Q: How does an antibody grip a helical surface where acidic and basic side chains crowd around a few nonpolar ones? The target is a DUF465 domain-containing protein from Thermodesulfobacteriales, possibly just one domain of it, and the binder is an antibody Fv.

Target sequence: MDKELIRQYAEKNPEIRELFERHQSLERELENLLRRVYLTSEEEIRKKQIQKEKLALKDRIYALIKREGG

Starting design: VH: EVQLQESGPGLVKPSQSLSLTCTVTGYSSTTVYSWNWLRQLPGNKLEWMGYILSSGSTAYNPSLKRRISITRDTSKNQFFLQLNSVTTEDTATYYCARDTLVIVPYKHYWGQGTSVTVSS VL: DIQMTQTTSSLSASLGDRVTISCRASQDIYKYLNWYQQKPDGTVKLLIYYASNLESGVPSRFSGSGSGTDYSLTISNLDQDDIATYFCQQDLFPPYTFGGGTKLEIK

Predicted structure:
Amino acid sequence: MDKELIRQYAEKNPEIRELFERHQSLERELENLLRRVYLTSEEEIRKKQIQKEKLALKDRIYALIKREGG
Amino acid sequence: EVQLQESGPGLVKPSQSLSLTCTVTGYSSTTVYSWNWLRQLPGNKLEWMGYILSSGSTAYNPSLKRRISITRDTSKNQFFLQLNSVTTEDTATYYCARDTLVIVPYKHYWGQGTSVTVSS
Amino acid sequence: DIQMTQTTSSLSASLGDRVTISCRASQDIYKYLNWYQQKPDGTVKLLIYYASNLESGVPSRFSGSGSGTDYSLTISNLDQDDIATYFCQQDLFPPYTFGGGTKLEIK
């Protein structure tokens, strides 16, 4: 994921900015979960949900960037 | 638990402005939301009009050009539609809706809709 | 703008049937596809989000599938409460656009 490119578009596009901020928040939560040796069943479900949401956000961010200027 | 209710005049004359209020009640979350206006035109045609984000940023359907303005009053849990220079083609049922920008359950709540007729 | 097409405008079926409603996008929408139910009284309810996720409180006899440009809603074991008009909608990016709707009737 090219974070510098996304930050450039986020400066002028509020939707990209909000989506990117959400993606960064989920990335931090996922990193915390991945540092643990043991996860509960609920934590394993949350991990998979975060991974799914991050992929969906990435697709949406890049689609918006492509529309904005290529 | 979350409820949205549209309110405003049901009849507006051509060339005037249409003003609607959406009142949000129920439990509120810290999640980032979009606060949307939509309308259903004759022939089952649903049209997204625009949104205001929790940050105050707006986006509008280009089909409405610069006739539309969406604002909000966070202290009253209300957001507002203003549509200027209306014509009979703006006769529709208007809905407000809350959405999230993320993929979660309870993604959308819609108001019941309010009918607006534009007529002399 | 992304155009959403529902080629079937109305559909008749019997109680207990399985029906499938199709929706096509003019470009890849990366599963950013929602299905809505509009009852005859005008109320609108989300059924499916992100192509296949069931919204909370929606019966499991509703299901969604698809990717790319082609999506579908399936209603199994059709019930009288399912008399409604069904709309697909893309929410990949603004303007968010809807299909023309498919009215479901019970014969």

A: Burying a charged group costs it its water, so it generally needs a polar partner in return, while the carbon stems of long side chains offer room for packing. All structures and binding effects here are predicted by computation, not measured. Numbering runs sequentially along each chain. Binder residues carry HC or LC, for heavy or light chain, and unprefixed residues are the target's.

Q: The first step is LC Y32→F, in CDR-L1. What happens?

A: It ranks far worse. LC Y32 packs against A56 and R60 and hydrogen-bonds to the backbone of A56. Phenylalanine keeps the ring but lacks the hydroxyl, and the variant has no reliable pose. That hydrogen bond probably anchors the loop.

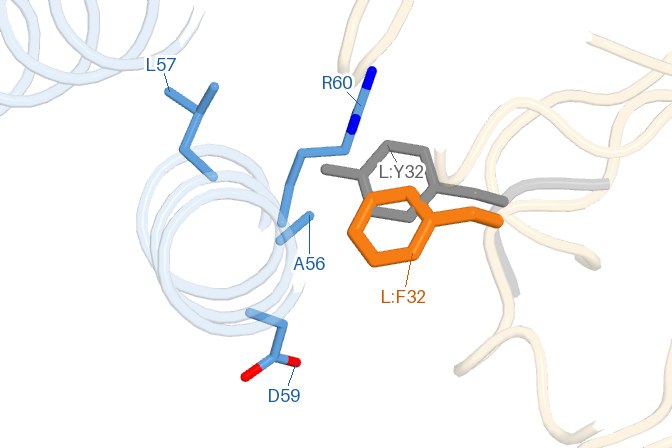
LC Y32→F beside A56, L57, D59 and R60, with the old side chain gray, the new one orange and target residues blue. These views use one predicted model apiece and draw its polar contacts as dashes; the text follows the consensus of the predictions, so the two can differ.

Q: What about LC F93→Q, in CDR-L3?

A: The modelled interaction gets weaker. Phenylalanine lies across A63, L64 and R67, whereas glutamine reaches only R67, adding a hydrogen bond to it. The binder shifts, and HC V102 loses R22 and HC I103 loses A56. New contacts elsewhere apparently do not repay the lost nonpolar packing.

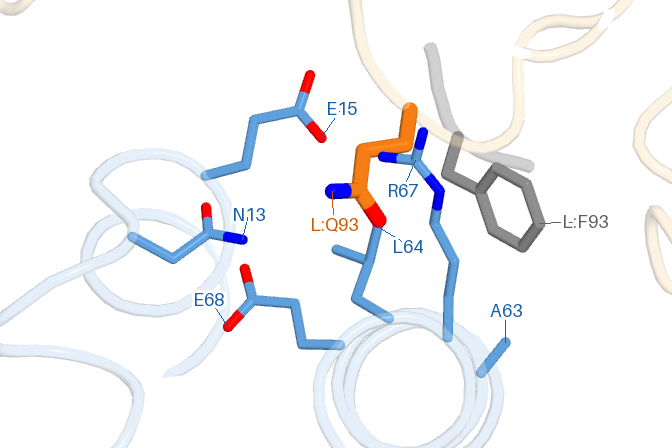
LC F93→Q near A63, L64 and R67.

Q: And a charge there, LC F93→E?

A: This too is a predicted loss. Glutamate forms a salt bridge with R67, but gives up A63 and L64, and the pose again moves. Covering the patch seems to matter more than pairing with its arginine.

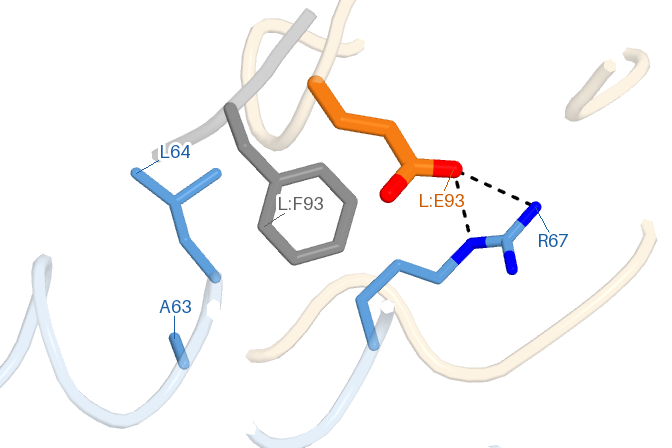
LC F93→E with A63, L64 and R67.

Q: Suppose HC L101→V, in CDR-H3, comes with LC F93→M?

A: The pair ranks lower. HC V101 keeps the backbone hydrogen bond to R60 but no longer reaches L19. LC M93 retains A63 and R67 but misses L64. Each swap sheds a leucine contact, so either could be responsible.

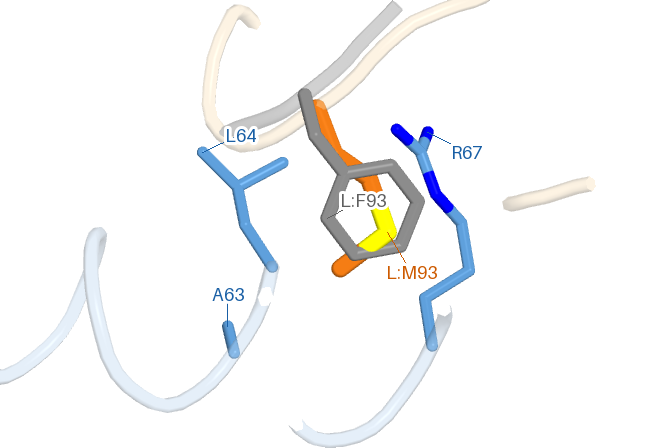
LC F93→M facing A63, L64 and R67.

Q: How do LC Y30→H and LC P94→R fare together?

A: The modelled interface deteriorates. LC Y30 rests on D59, while histidine only grazes A63. Arginine at LC 94 makes a salt bridge with E15, but loses proline's backbone hydrogen bond to R67. LC Y32 and LC Y50 also stop packing on A56. The two swaps' effects cannot be separated.

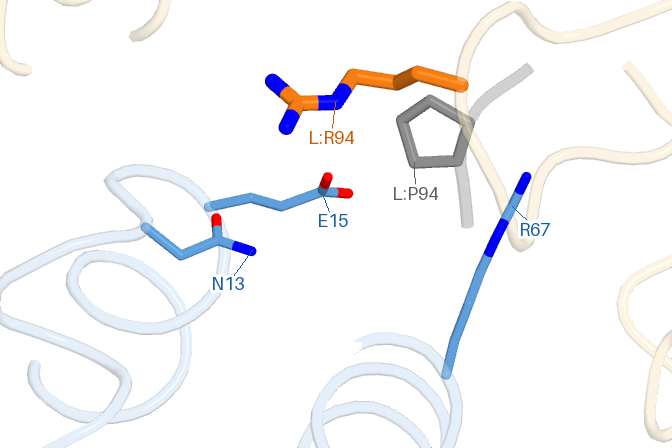
LC P94→R near N13, E15 and R67.

Q: What does HC V32→I do in CDR-H1?

A: The ranking is essentially unchanged. Both side chains just brush E18, so the extra carbon has little to do, although HC L101 picks up E15. The starting design remains the current lead.

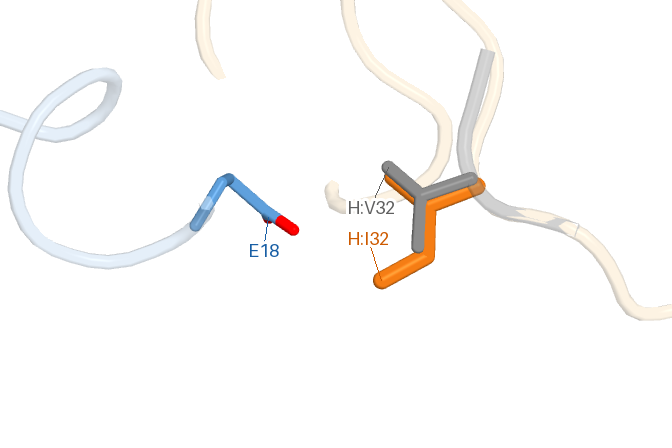
HC V32→I next to E18.

Q: The next step combines HC L53→I, in CDR-H2, with LC Y32→N. How does it rank?

A: Far lower, and no dependable pose emerges. HC L53 packs on E18 in the current lead, and isoleucine branches differently. Asparagine at LC 32 is polar, but has no ring and is probably too short to stand in for tyrosine. That fits the earlier result at LC 32, though the HC swap may contribute.

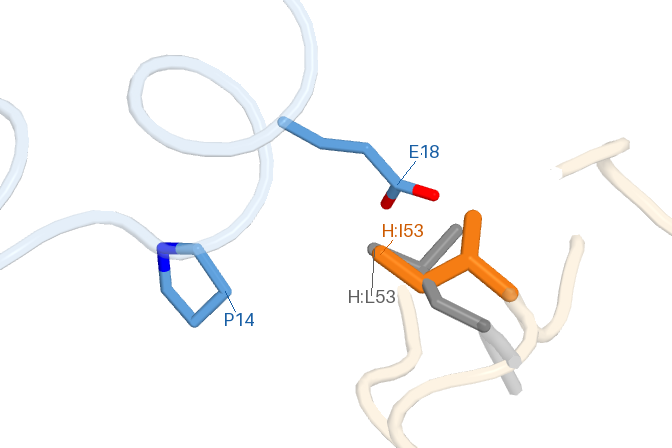
HC L53→I beside P14 and E18.

Q: And HC Y51→L with LC Y30→F?

A: A large predicted loss, with the binder's placement left uncertain. Leucine cannot make the hydrogen bond that HC Y51 gives E15, while phenylalanine keeps the ring with which LC Y30 meets D59. The missing bond is a plausible cause, but neither swap is tested alone.

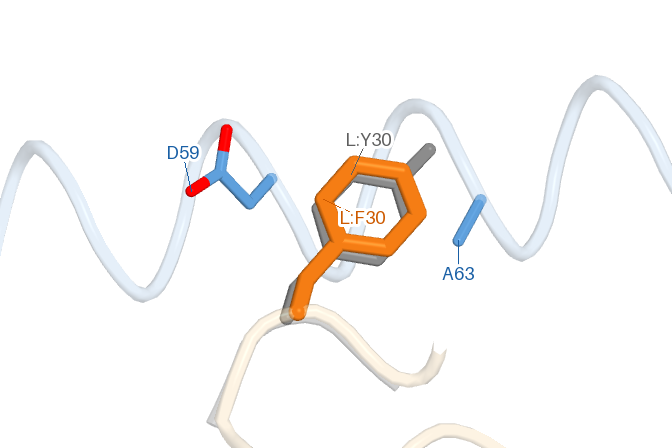
LC Y30→F near D59 and A63, with the variant laid onto the earlier design's pose.

Q: What comes of HC V104→F, in CDR-H3?

A: The modelled interaction gets stronger. Valine has no consistent contact with the target. Phenylalanine packs against Q49, K52 and E53, and its backbone hydrogen-bonds to R22 and E53. The larger side chain probably bridges a gap to their carbon stems, outweighing the loss of HC L53 on E18 and HC I103 on A56. This becomes the current lead.

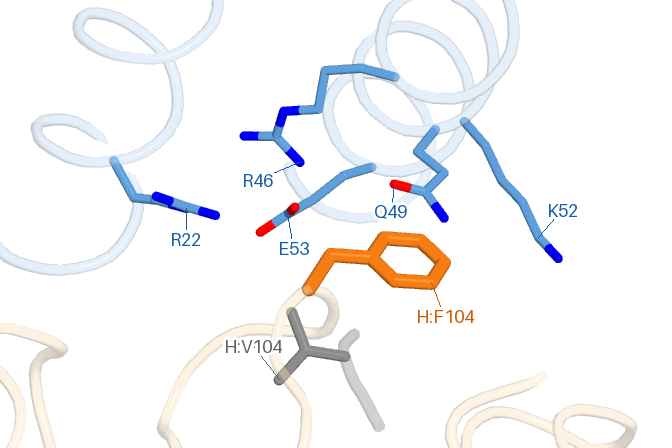
HC V104→F among R22, R46, Q49, K52 and E53.

Q: On that background, what about LC F93→A?

A: It ranks worse. Alanine touches R67 but reaches neither A63 nor L64, and new CDR-H2 contacts with E15 and E18 do not rescue it. Every replacement at LC 93 loses L64, which suggests that the ring's breadth is what counts.

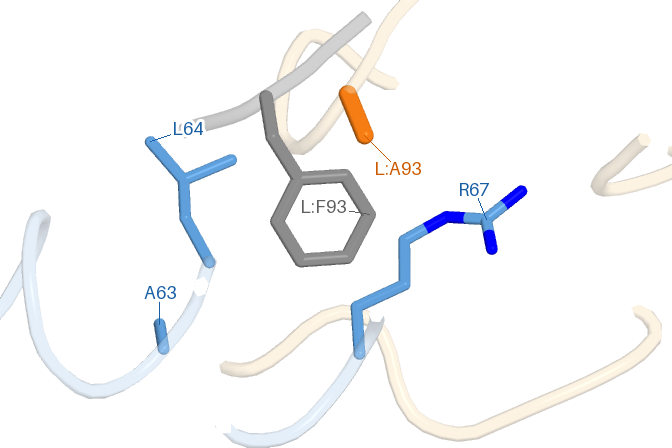
LC F93→A opposite A63, L64 and R67.

Q: What if HC D99→R and HC V102→I arrive together in CDR-H3?

A: The modelled interface improves. Aspartate has no lasting target contact, whereas arginine forms a salt bridge with E15, despite sitting near the like-charged R60. Isoleucine packs on R22 as valine does. LC D1, in the framework, gains a salt bridge with R67, while LC D91 loses its backbone hydrogen bond to R60. The new charge pairs may explain the result, but neither swap can take sole credit. Both enter the current lead.

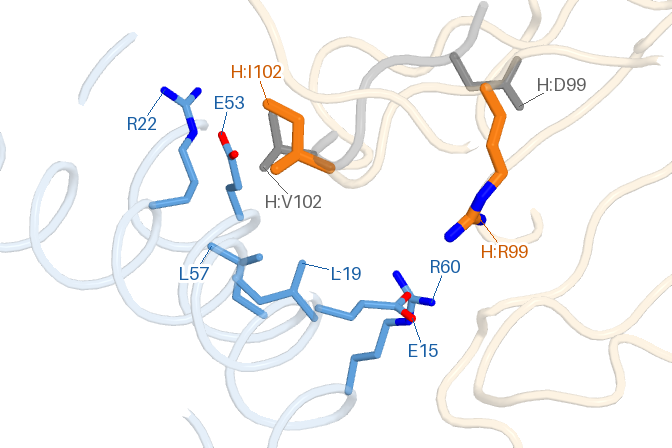
HC D99→R and HC V102→I with E15, L19, R22, E53, L57 and R60.

Q: How does LC L92→W fare in CDR-L3?

A: The modelled interaction gets much weaker. Leucine packs on R60 and A63, and its backbone hydrogen-bonds to R60. Tryptophan lies against D59 and A63 and loses both links to R60. The LC D1 salt bridge and the LC Y30 contact with D59 also disappear. The bulky ring seems to disrupt a close fit.

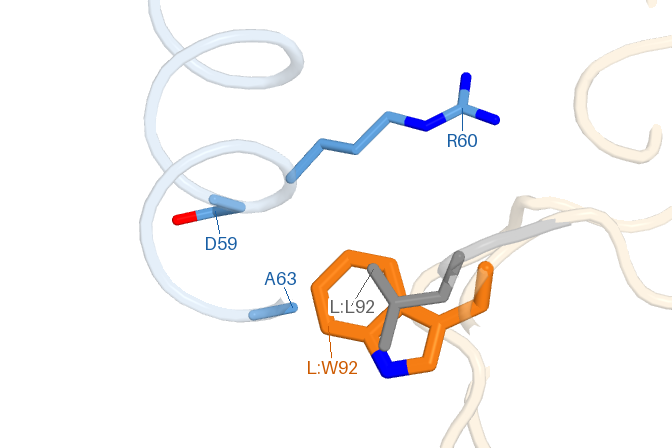
LC L92→W beside D59, R60 and A63.

Q: And LC P95→V, further along that loop?

A: It ranks lower. Proline only skims R67 and valine makes no stable contact, so direct contacts explain little. The pose shifts, taking HC I102 off R22 and HC F104 off K52, while CDR-H1 gains hydrogen bonds. Proline may be holding CDR-L3 in shape.

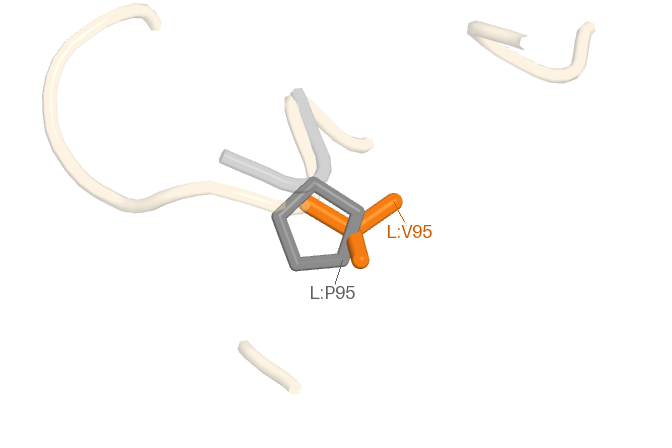
LC P95→V, with the old binder laid onto the new pose and no target residue close enough to draw.

Q: What about the same swap next door, LC P94→V?

A: There is no clear predicted gain or loss. Valine keeps the backbone hydrogen bond to R67 and adds one to E15. As the binder shifts, CDR-H3 gains contacts with R22 and E53, but HC Y51 lets go of E15. These changes seem to cancel, so that HC Y51 bond is dispensable in at least one pose. The current lead keeps its proline.

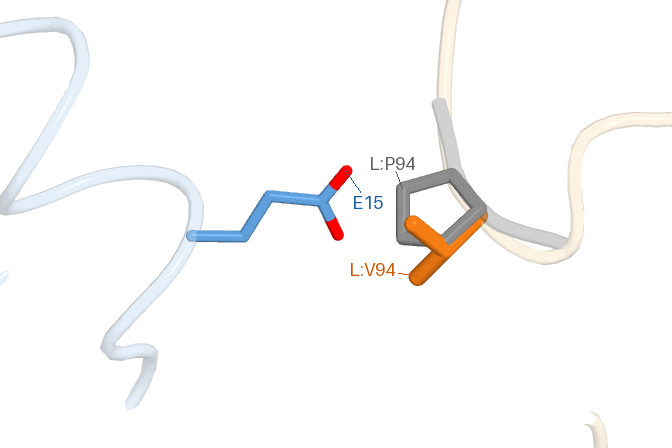
LC P94→V near E15, with the old binder laid onto the new pose.

Q: What does HC S57→Y bring to CDR-H2?

A: A predicted gain. Both residues pack on P14, but tyrosine offers a broad aromatic face, generally a good partner for a proline ring. LC D91 also regains its backbone hydrogen bond to R60. Better coverage of P14 is a reasonable inference, and the swap joins the current lead.

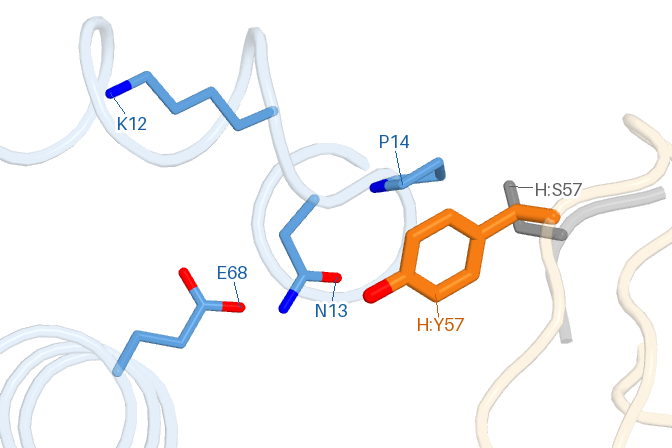
HC S57→Y among K12, N13, P14 and E68.

Q: And HC Y57→H together with HC I102→R?

A: That combination ranks worse. Histidine still packs on P14, with a smaller, more polar ring. Arginine still packs on R22, but brings positive charge up against it. Repulsion, poorer coverage or both could be at work, even though HC I103 recovers A56.

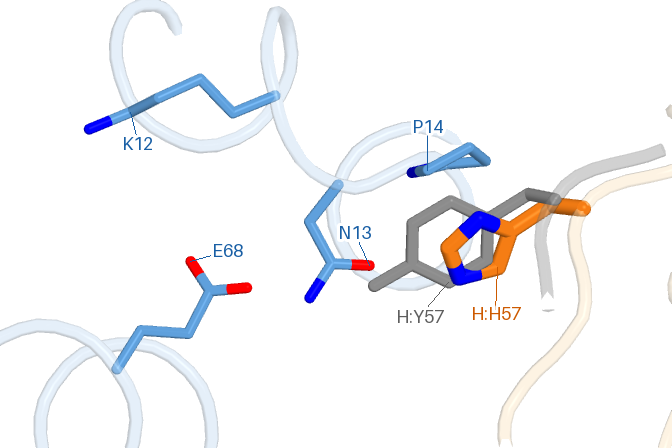
HC Y57→H among K12, N13, P14 and E68.

Q: Which design comes out on top?

A: The one carrying HC S57→Y, HC D99→R, HC V102→I and HC V104→F, with the LC unchanged. It ranks far higher than the start, and its interface is predicted with confidence. In this model HC R99 remains near R60 but no longer shows the E15 salt bridge, so that explanation stays tentative.

Final design: VH: EVQLQESGPGLVKPSQSLSLTCTVTGYSSTTVYSWNWLRQLPGNKLEWMGYILSSGYTAYNPSLKRRISITRDTSKNQFFLQLNSVTTEDTATYYCARRTLIIFPYKHYWGQGTSVTVSS VL: DIQMTQTTSSLSASLGDRVTISCRASQDIYKYLNWYQQKPDGTVKLLIYYASNLESGVPSRFSGSGSGTDYSLTISNLDQDDIATYFCQQDLFPPYTFGGGTKLEIK

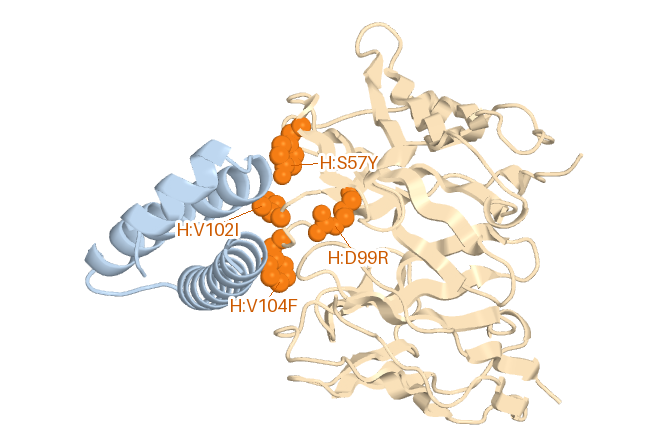
The whole final complex, with the target pale blue, the binder pale orange and the side chains that differ from the start as orange spheres.

Q: So what does this target want from a binder?

A: The predictions favor nonpolar packing held in place by specific hydrogen bonds. On the LC, that means tyrosine at 32 for the A56 backbone, leucine at 92 against R60 and A63, phenylalanine at 93 over the patch around A63 and R67, and proline at 95, probably for loop shape. LC Y96 hydrogen-bonds to E15 and R60, though no step tests it.

On the HC, they favor aromatic rings at 57, against P14, and at 104, against E53. Arginine at 99 and isoleucine at 102, beside R22, are supported only as a pair. HC 32 tolerates isoleucine, and LC 94 tolerates valine.

They argue against removing the LC Y32 hydroxyl, enlarging LC 92 to tryptophan, and, less certainly, putting a positive charge beside R22. They also disfavor a small or polar residue at LC 93, where even a salt bridge does not make up for the lost packing.